Engineer: The target is a bacterial sulfurtransferase: MRGSRRVECGAGCEPRELTLAQGTFSMTQAENKADFLVDARWLRAHRDDPDLIIVDTRPAKDYWAGHLAGARHLDPFPFHYYDSDAHGTAEFKAQLEWIFSALGITTRKKVVFYEDNSGMRAARCAWALEFMGHPGAMILDGGLGALFGERLVTEAHPFAPERFDGVPRDEVAASRPYIVERLGRPEVQLFDVRSDAEYYGERVRARRGGAIPGAYHLDWTEALDAAGRFKPAAELRSMYGKLGLDPDAEIITYCQGGYRAAHAYFALRLAGYPNARNYWGSWAEWGNREDAPIEHPRRPKR

The starting minibinder is: NIDLEELIQSIVKLFRFLEKKGGSLKRPIKIVLKILRRYFKDKKGQKEVDEVMKKAKKPSNPLEILQIAADVLQERFGDDDY

A model of the two together, with the target as the first chain:
């Protein structure tokens, strides 16, 4: 649906669906395919839009060493809750509401998140904003690496905080109780995007090593090309299909802390997997809960 | 010995509470910055804290102060691979 911009053109302009849909509506196919993913050309064309907020997601030292003019700052790493029971989920939502209010973000403005490449920080922020009900979260594909010649500034642009007005959307998230209830269902697939060493229990980053029972596994970095961008949608689709991920299934991504898993959430959507969820508690929660079931995958020989 | 993530979460809860009560965050921010400066022992790090304190006197949000504090502390204990 085109929204409120349905403006008829002048004389002789008819809805020639075949030509206009293909040539004029290329943005519609791109929106359906990558509405969250923007490139350097898009950013340069829209950077002076008063309804666009740009957010740098790098550590504070990098932000203050140089950032895009007008960029606000949110490094997501310090702001995590590893408890996804009802109380922990409520506290996580309250924290996110405070953060986005402090950044002056409302549902009336689009937000583009960036870092040095298409990494986990920008994806975590974009996912968190979607989780809180914002309709316009975007990621700059390739981050600063895609902005050759861009001048950076070292001063913060002033802005006012504003009450965040989004309403959380649970369908993009999975809690530990949500997962426990669904273990073993064929229509739900767990997707572990940690390193091989973490998945095979060789690097243990909780009280227990291992994996959630039945999890599919692929290192999150396999979704990136050599330039630090998302791989093309067709390549991602082929890669996930060979792994056994079903585009009709609900795919629940997880990692150590739900950051790499947020990146995989967007990679799945780009690849045409519309029912992805991020388990933000991830192994930091699961591996520390004695009552959460685990399995111990064995590394394949050779 | 302190869990950095628990510390940040506790400070955020305090800031949310004070804002709900209509309270100023100026004093809590100053306390956080004083603790951070005392923690920091070399001249380069102290200069970074001093730059933050200088900027914190502008109309800045408390979120940025927390992010700077977290970044300084994560240099000693943090891991980027989540």
């Amino acid at each position: 649906m085109r929204g409120s911009r349905r403006v008829e053109c002048g004389a002789g302009c008819e809805p020639r669906e075949l030509t206009l849909a293909q040539g004029t509506f290329s943005m519609t196919q791109a929106e359906n395919k990558a509405d969250f993913l923007v490139d350097a050309r898009w950013l340069r064309a829209h950077r002076d839009d008063p309804d666009l907020i740009i957010v740098d997601t790098r550590p504070a030292k990098d932000y203050w060493a140089g950032h895009l003019a007008g960029a606000r700052h949110l490094d997501p790493f310090p702001f995590h809750y590893y408890d996804s029971d009802a109380h922990g989920t409520a506290e996580f939502k309250a924290q996110l509401e405070w953060i986005f209010s402090a950044l002056g973000i409302t549902t009336r403005k689009k937000v583009v998140f960036y870092e040095d490449n298409s990494g986990m920080r920008a994806a975590r922020c974009a996912w968190a904003l979607e989780f809180m009900g914002h309709p316009g979260a975007m990621i700059l594909d390739g981050g600063l690496g895609a902005l050759f010649g861009e001048r950076l500034v070292t001063e913060a642009h002033p802005f006012a905080p504003e009450r965040f007005d989004g309403v959380p959307r649970d369908e993009v998230a999975a809690s530990r109780p949500y997962i426990v209830e669904r273990l073993g269902r064929p229509e739900v697939q767990l997707f572990d995007v940690r390193s091989d060493a973490e998945y095979y229990g060789e690097r243990v980053r909780a009280r227990r090593g291992g994996a959630i029972p039945g999890a599919y596994h692929l290192d999150w970095t396999e979704a990136l090309d050599a330039a630090g961008r998302f791989k093309p949608a067709a390549e991602l689709r082929s890669m996930y299909g060979k792994l056994g991920l079903d585009p009709d299934a609900e795919i629940i991504t997880y990692c150590q802390g739900g950051y790499r898993a947020a990146h995989a959430y967007f990679a799945l959507r780009l690849a045409g997997y519309p029912n992805a969820r991020n388990y933000w508690g991830s192994w930091a929660e699961w591996g520390n809960r004695e009552d959460a079931p685990i399995e111990h995958p064995r590394r394949p020989k050779r | 010995n302190i869990d950095l993530e628990e510390l940040i979460q506790s400070i955020v809860k305090l800031f949310r509470f004070l804002e709900k009560k209509g309270g100023s965050l100026k004093r809590p921010i100053k306390i956080v910055l004083k603790i951070l400066r005392r923690y920091f022992k070399d001249k380069k790090g102290q200069k970074e804290v001093d730059e933050v304190m200088k900027k914190a006197k502008k109309p800045s949000n408390p979120l940025e102060i927390l992010q700077i504090a977290a970044d300084v502390l994560q240099e000693r204990f943090g891991d980027d691979d989540y």

All structures and mutation outcomes here are computational predictions, not measurements.

What does Glu19Val + Pro62Ile + Ile68Val + Tyr82Pro do? Binder Glu19 and Pro62 contact target Trp98, Ile68 grazes target Trp64, and the binder's terminal Tyr82 lies against target Phe77 and Tyr259.

Analyst: The variant ranks lower, so the starting design remains the incumbent. Pro82 keeps those packing partners, but Val19 loses a hydrogen bond to target Trp98, one possible cost among the four mutations.

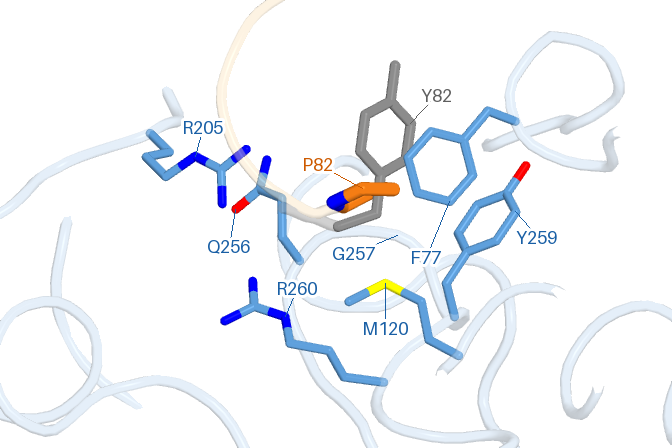
Tyr82Pro near target Phe77, Tyr259 and Arg260, with the old side chain gray, the new one orange and target residues blue. Dashes in these pictures mark polar contacts in a single prediction; the text goes by what most predictions agree on, which may be fewer bonds.

Engineer: How about Ile8Phe + Arg16Val + Gln67Ala + Asp71Ala? In binder helix 1, Ile8 touches target Pro78 and Phe79, and Arg16 pairs with target Glu91. In helix 4, Gln67 and Asp71 hydrogen-bond to the target's backbone.

Analyst: Computed binding goes down. Phe8 keeps the same neighbours, but the salt bridge and those hydrogen bonds disappear. Removing so much polar anchoring is the likely cause.

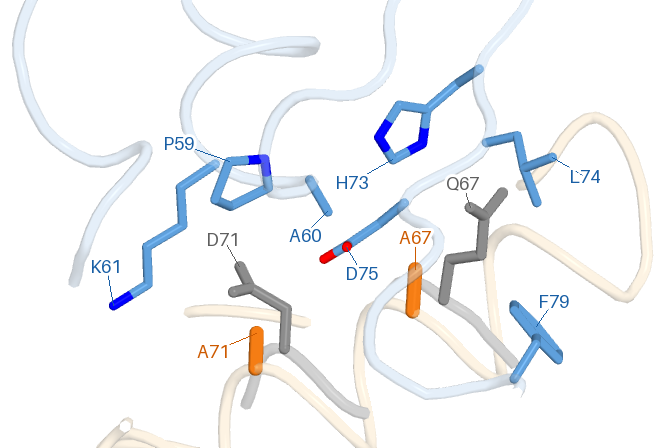
Gln67Ala + Asp71Ala beside target Lys61, His73 and Asp75.

Engineer: And Arg16Gln + Glu19Asp + Gln67Lys + Glu75Pro? The original residues make polar contacts with target Glu91, Trp98, His73 and Lys61, respectively.

Analyst: This is predicted to be strongly deleterious, and the binder cannot be placed reliably. Proline may disrupt helix 4, and lysine cannot both donate and accept hydrogen bonds as glutamine does, but these are inferences from chemistry alone.

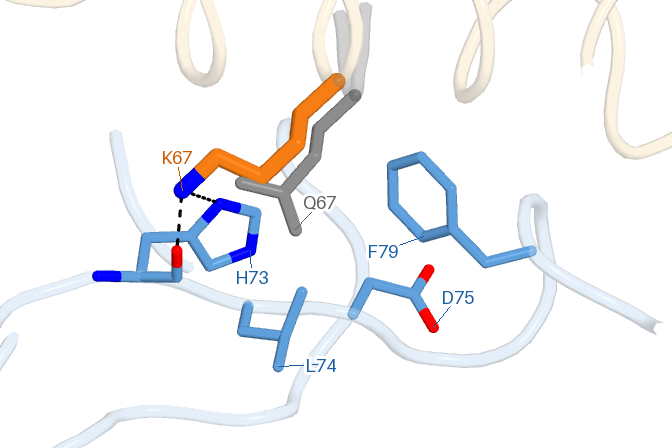
Gln67Lys with target His73, Leu74, Asp75 and Phe79.

Engineer: What about Glu75Phe alone, replacing the helix 4 residue that forms a salt bridge with target Lys61?

Analyst: It is predicted to be neutral and is not kept. Phe75 finds no lasting partner, while binder Phe77 gains contact with target Phe77 and Pro78. The salt bridge may be dispensable, or the new packing may offset its loss.

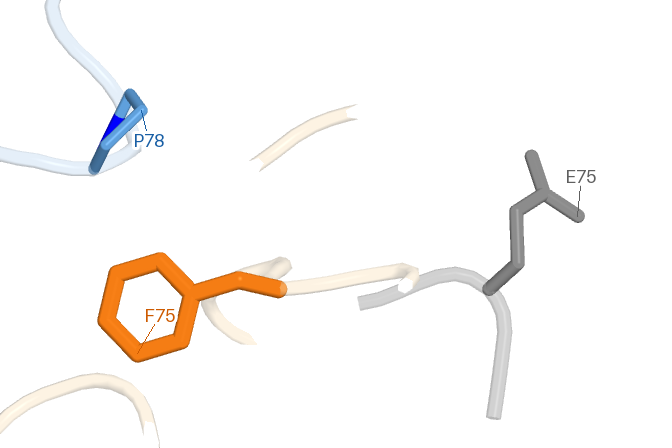
Glu75Phe near target Pro78, with the old binder superimposed on the new pose.

Engineer: Take Glu19Thr + Leu66Glu + Ala70Gly + Gln74Tyr. Binder Glu19 and Leu66 meet target Trp98, while Ala70 rests on target Pro78 and Gln74 brushes it.

Analyst: It ranks far lower, with no trustworthy binding arrangement. Plausibly, glutamate at 66 puts a charge against an aromatic surface, while glycine loosens helix 4.

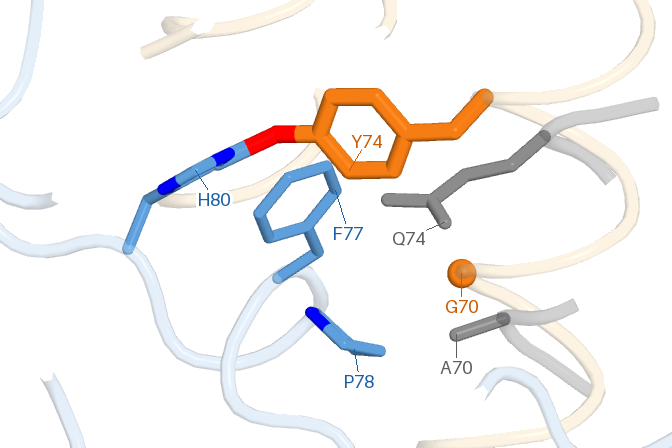
Ala70Gly + Gln74Tyr near target Phe77, Pro78 and His80.

Engineer: What happens with Gln9Arg + Val12Ile + Arg16Lys + Glu64Asp? Binder Gln9 hydrogen-bonds to target His80's backbone, Val12 and Arg16 touch target Trp98, and Glu64 hydrogen-bonds to target Trp64 and His73.

Analyst: The variant underperforms in silico. Ile12 adds packing, but Asp64 loses its hydrogen bonds and Lys16 misses target Glu91. Arginine's longer reach may matter for that salt bridge, though its contribution is not isolated.

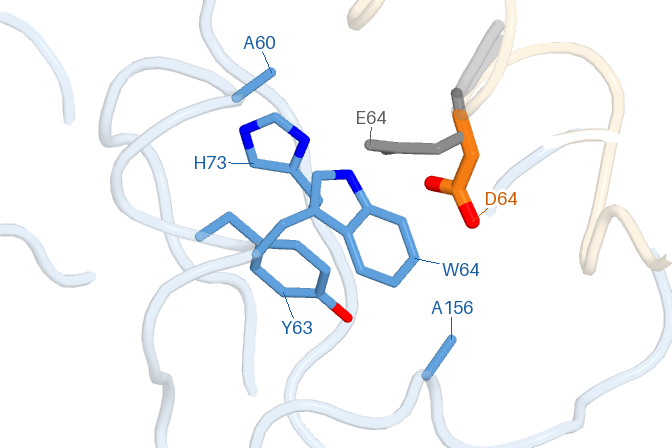
Glu64Asp among target Tyr63, Trp64 and His73.

Engineer: And Gln9Met + Lys13Leu + Asn61Ile + Pro62Asn? In helix 1, Gln9 touches target Tyr81 and Lys13 target Glu91. Around the start of helix 4, Asn61 skims target Ala102 and Pro62 meets target Trp98.

Analyst: Computed binding drops sharply. The pose is too uncertain for contacts to explain why.

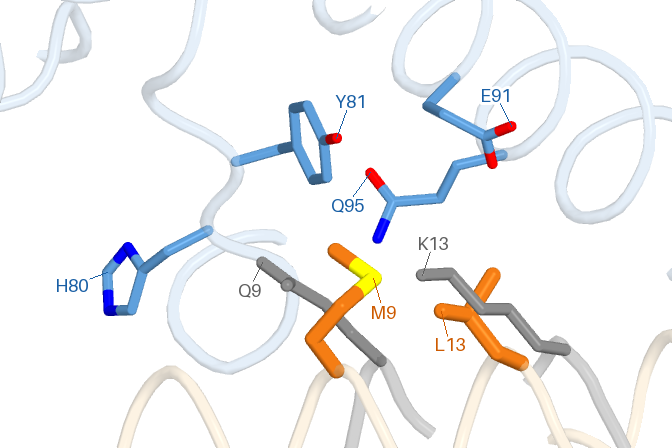
Gln9Met + Lys13Leu with target His80, Tyr81 and Glu91.

Engineer: How does Glu5Gln + Lys13Glu + Arg16Tyr + Gln67Leu fare? Binder Glu5 touches target Tyr82, Lys13 and Arg16 meet target Glu91, and Gln67 hydrogen-bonds to target His73 and Asp75.

Analyst: It ranks lower. Leu67 occupies the same site without hydrogen bonds, Tyr16 gives up the salt bridge, and Glu13 brings a negative charge near target Glu91. Both lost polar pairing and repulsion could contribute.

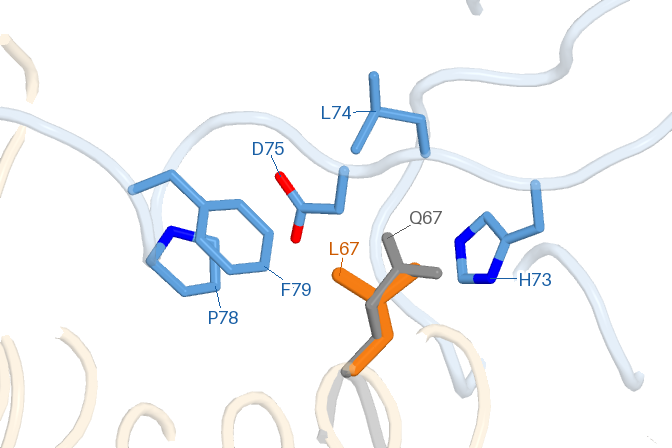
Gln67Leu beside target His73, Leu74, Asp75 and Phe79.

Engineer: Consider Leu63Met + Asp80Trp + Asp81Trp + Tyr82Ile. Binder Leu63 sits in a hydrophobic patch including target Trp98, Ala102 and Leu103. In the tail, Asp80 grazes target Met120, Asp81 pairs with target Arg203 and Arg260, and Tyr82 touches target Tyr259.

Analyst: The combination is predicted to be deleterious. Met63 loses target Leu103, and Trp81 trades its salt bridges for contacts around target Phe77. That arginine-rich region probably suits an acidic tail better.

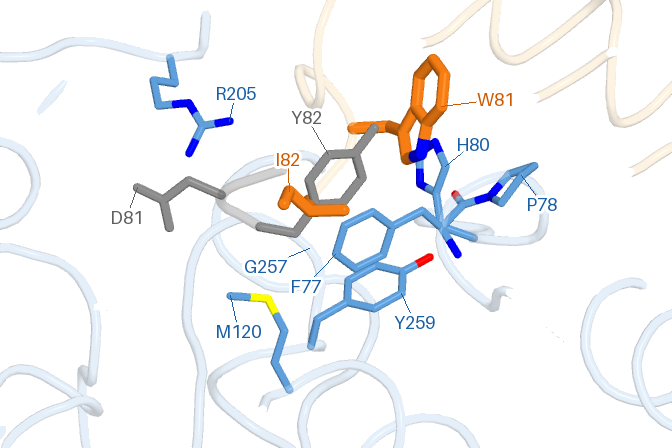
Asp81Trp + Tyr82Ile near target Phe77, His80, Met120 and Tyr259.

Engineer: What about Gln9Lys alone? This helix 1 glutamine hydrogen-bonds to target His80's backbone and lies against target Tyr81.

Analyst: It outperforms the starting design in silico and becomes the incumbent. Lys9 stays against target Tyr81, while binder Leu66 gains target Phe79 and binder Gln74 gains target Pro78. Hydrogen bonds from binder positions 9 and 64 vanish, so the contacts offer no simple explanation, though helix 4 may settle more snugly.

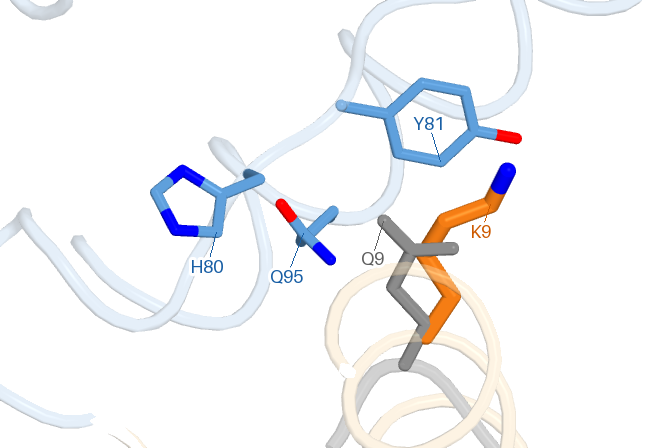
Gln9Lys beside target His80, Tyr81 and Gln95.

Engineer: With Lys9 retained, what does Glu5Gln + Lys55Leu + Asp81Tyr + Tyr82Glu do? Binder Glu5 touches target His80 and Tyr82, and Lys55 brushes target Trp64. In the tail, Asp81 pairs with target Arg203, Arg205 and Arg260, and Tyr82 meets target Phe77.

Analyst: Computed binding falls. Leu55 has no stable contact, and Tyr81 loses the salt bridges. Glu82 forms one with target Arg260, which apparently does not make up for the losses.

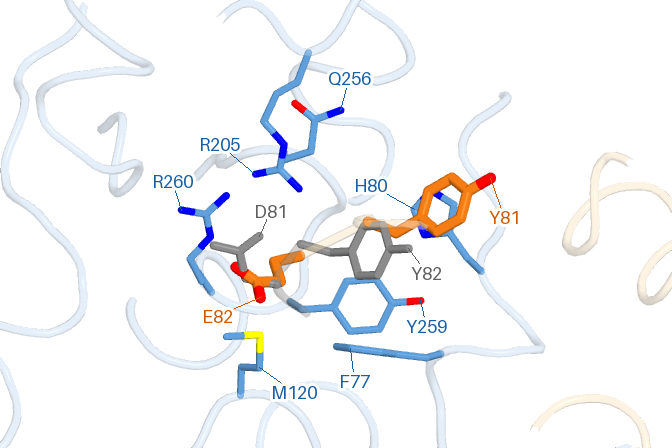
Asp81Tyr + Tyr82Glu near target His80, Arg205 and Arg260.

Engineer: And Lys58Arg + Pro59Ala + Ala70Leu + Tyr82Asp? Lys58 in helix 3 and Pro59 in the following loop have no consistent partners. Binder Ala70 touches target Pro78, and binder Tyr82 lies against target Phe77, His80 and Tyr259.

Analyst: This variant ranks higher, and all four mutations join the incumbent. Arg58 hydrogen-bonds to the backbone of target Trp64 and Thr154, Ala59 touches that tryptophan, and Leu70 spans target Pro78 and Phe79. Asp82 loses the aromatic packing but makes a backbone hydrogen bond to target Arg260. The new anchoring and fuller hydrophobic contact probably help, though no mutation can be credited alone.

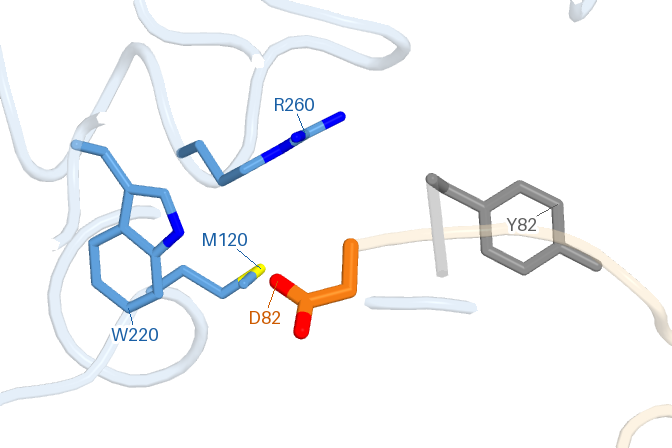
Tyr82Asp near target Met120, Trp220 and Arg260, with the old binder superimposed on the new pose.

Engineer: From there, how about Lys13Arg + Leu66Pro + Gln74Phe + Asp82Lys? Binder Lys13 grazes target Glu91, Leu66 meets target Phe79 and Trp98, Gln74 touches target Phe77 and Pro78, and Asp82 contacts target Arg260.

Analyst: It underperforms by a wide margin in silico. Pro66 loses target Trp98, Arg13 and Phe74 lack stable partners, and Lys82 only skims target Arg205. Proline likely distorts helix 4, and lysine may be unwelcome near the target's arginines.

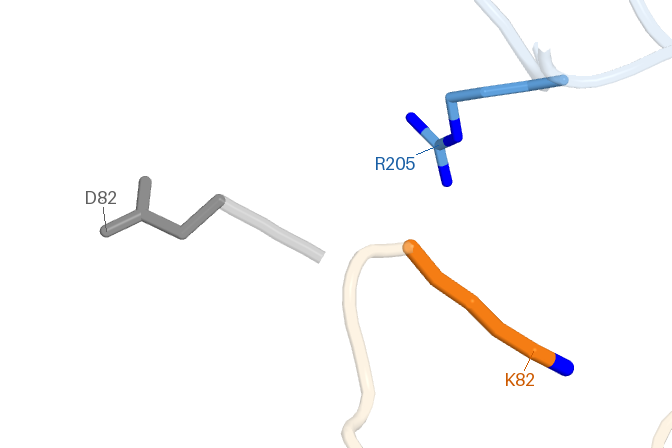
Asp82Lys near target Arg205, with the old binder superimposed on the new pose.

Engineer: What of Ile8Val + Val12Glu + Glu64Met + Ile68Val? Binder Ile8 touches target Pro78, Val12 nestles among target Phe79, Gln95 and Trp98, and both Glu64 and Ile68 rest on target Trp64.

Analyst: Computed binding goes down. The new valines keep those partners and Met64 adds packing. Glu12 hydrogen-bonds to target Gln95 but loses target Phe79, and placing a charge in this largely aromatic site is probably costly.

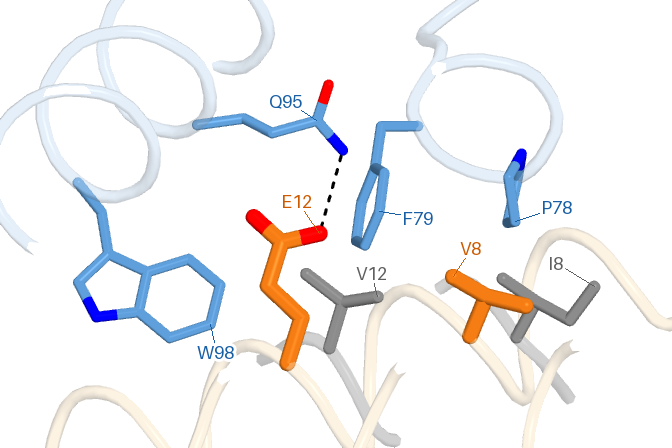
Ile8Val + Val12Glu beside target Pro78, Phe79, Gln95 and Trp98.

Engineer: And Ile68Met alone, changing that helix 4 contact with target Trp64?

Analyst: It is predicted to be deleterious. Met68 still touches the tryptophan, but binder Arg58 loses its hold on target Trp64 and Thr154. The stiffer, branched isoleucine may support that neighbouring arrangement.

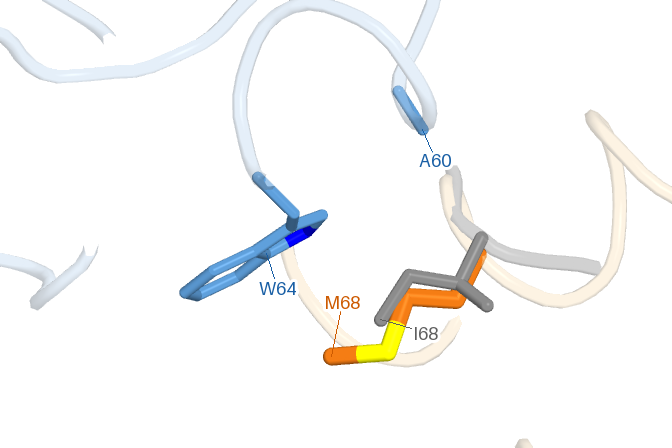
Ile68Met with target Ala60 and Trp64.

Engineer: How does Ser10Leu + Arg16Lys + Gly23Ala + Glu64Asp fare? Binder Ser10 and Gly23 make no lasting target contact, Arg16 pairs with target Glu91, and Glu64 touches target Trp64.

Analyst: It ranks far lower. Leu10 and Ala23 remain unengaged, Asp64 keeps its partner, and Lys16 switches to target Glu97. Binder Arg58 again loses its contacts, which may contribute. Both variants containing Arg16Lys + Glu64Asp underperform, but neither separates their effects.

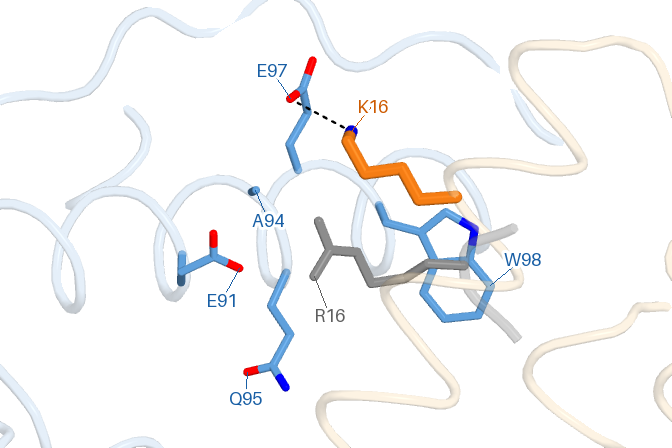
Arg16Lys among target Glu91, Ala94, Glu97 and Trp98.

Engineer: Which design is best overall?

Analyst: The incumbent carrying Gln9Lys + Lys58Arg + Pro59Ala + Ala70Leu + Tyr82Asp ranks far higher than the start and has a confidently predicted interface. Its sequence is: NIDLEELIKSIVKLFRFLEKKGGSLKRPIKIVLKILRRYFKDKKGQKEVDEVMKKAKRASNPLEILQIALDVLQERFGDDDD

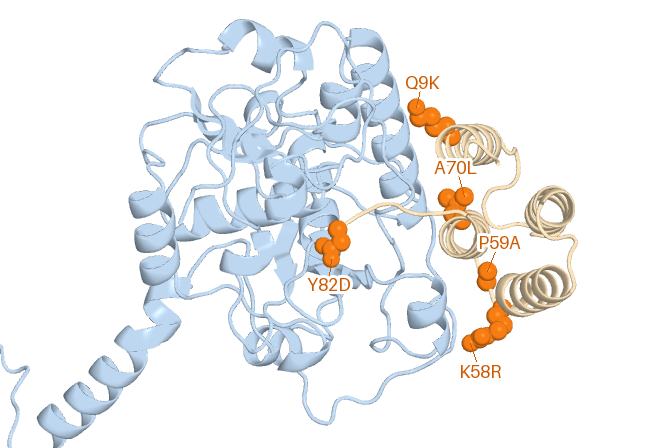
The final complex, with the target pale blue, the binder pale orange and side chains that differ from the start as orange spheres.

Engineer: What does this target want from a binder?

Analyst: The predictions favor hydrophobic faces on helices 1 and 4, with binder Ile8, Val12, Phe15, Leu63, Leu66 and Leu70 covering target Pro78, Phe79 and Trp98. Around that core, they favor polar side chains with specific partners: Arg16 for target Glu91, Gln67 for the backbone of target His73 and Asp75, and Arg58 for the backbone of target Trp64 and Thr154. An acidic tail appears to suit the target's arginines.

Single mutations support lysine over glutamine at binder position 9 and isoleucine over methionine at 68, while 75 tolerates phenylalanine. The other preferences are less certain because they rest on modelled contacts and combined mutations. With that caveat, the predictions favor avoiding negative charges at 12 and 66, new proline or glycine within helix 4, and replacements for Arg16 or Gln67.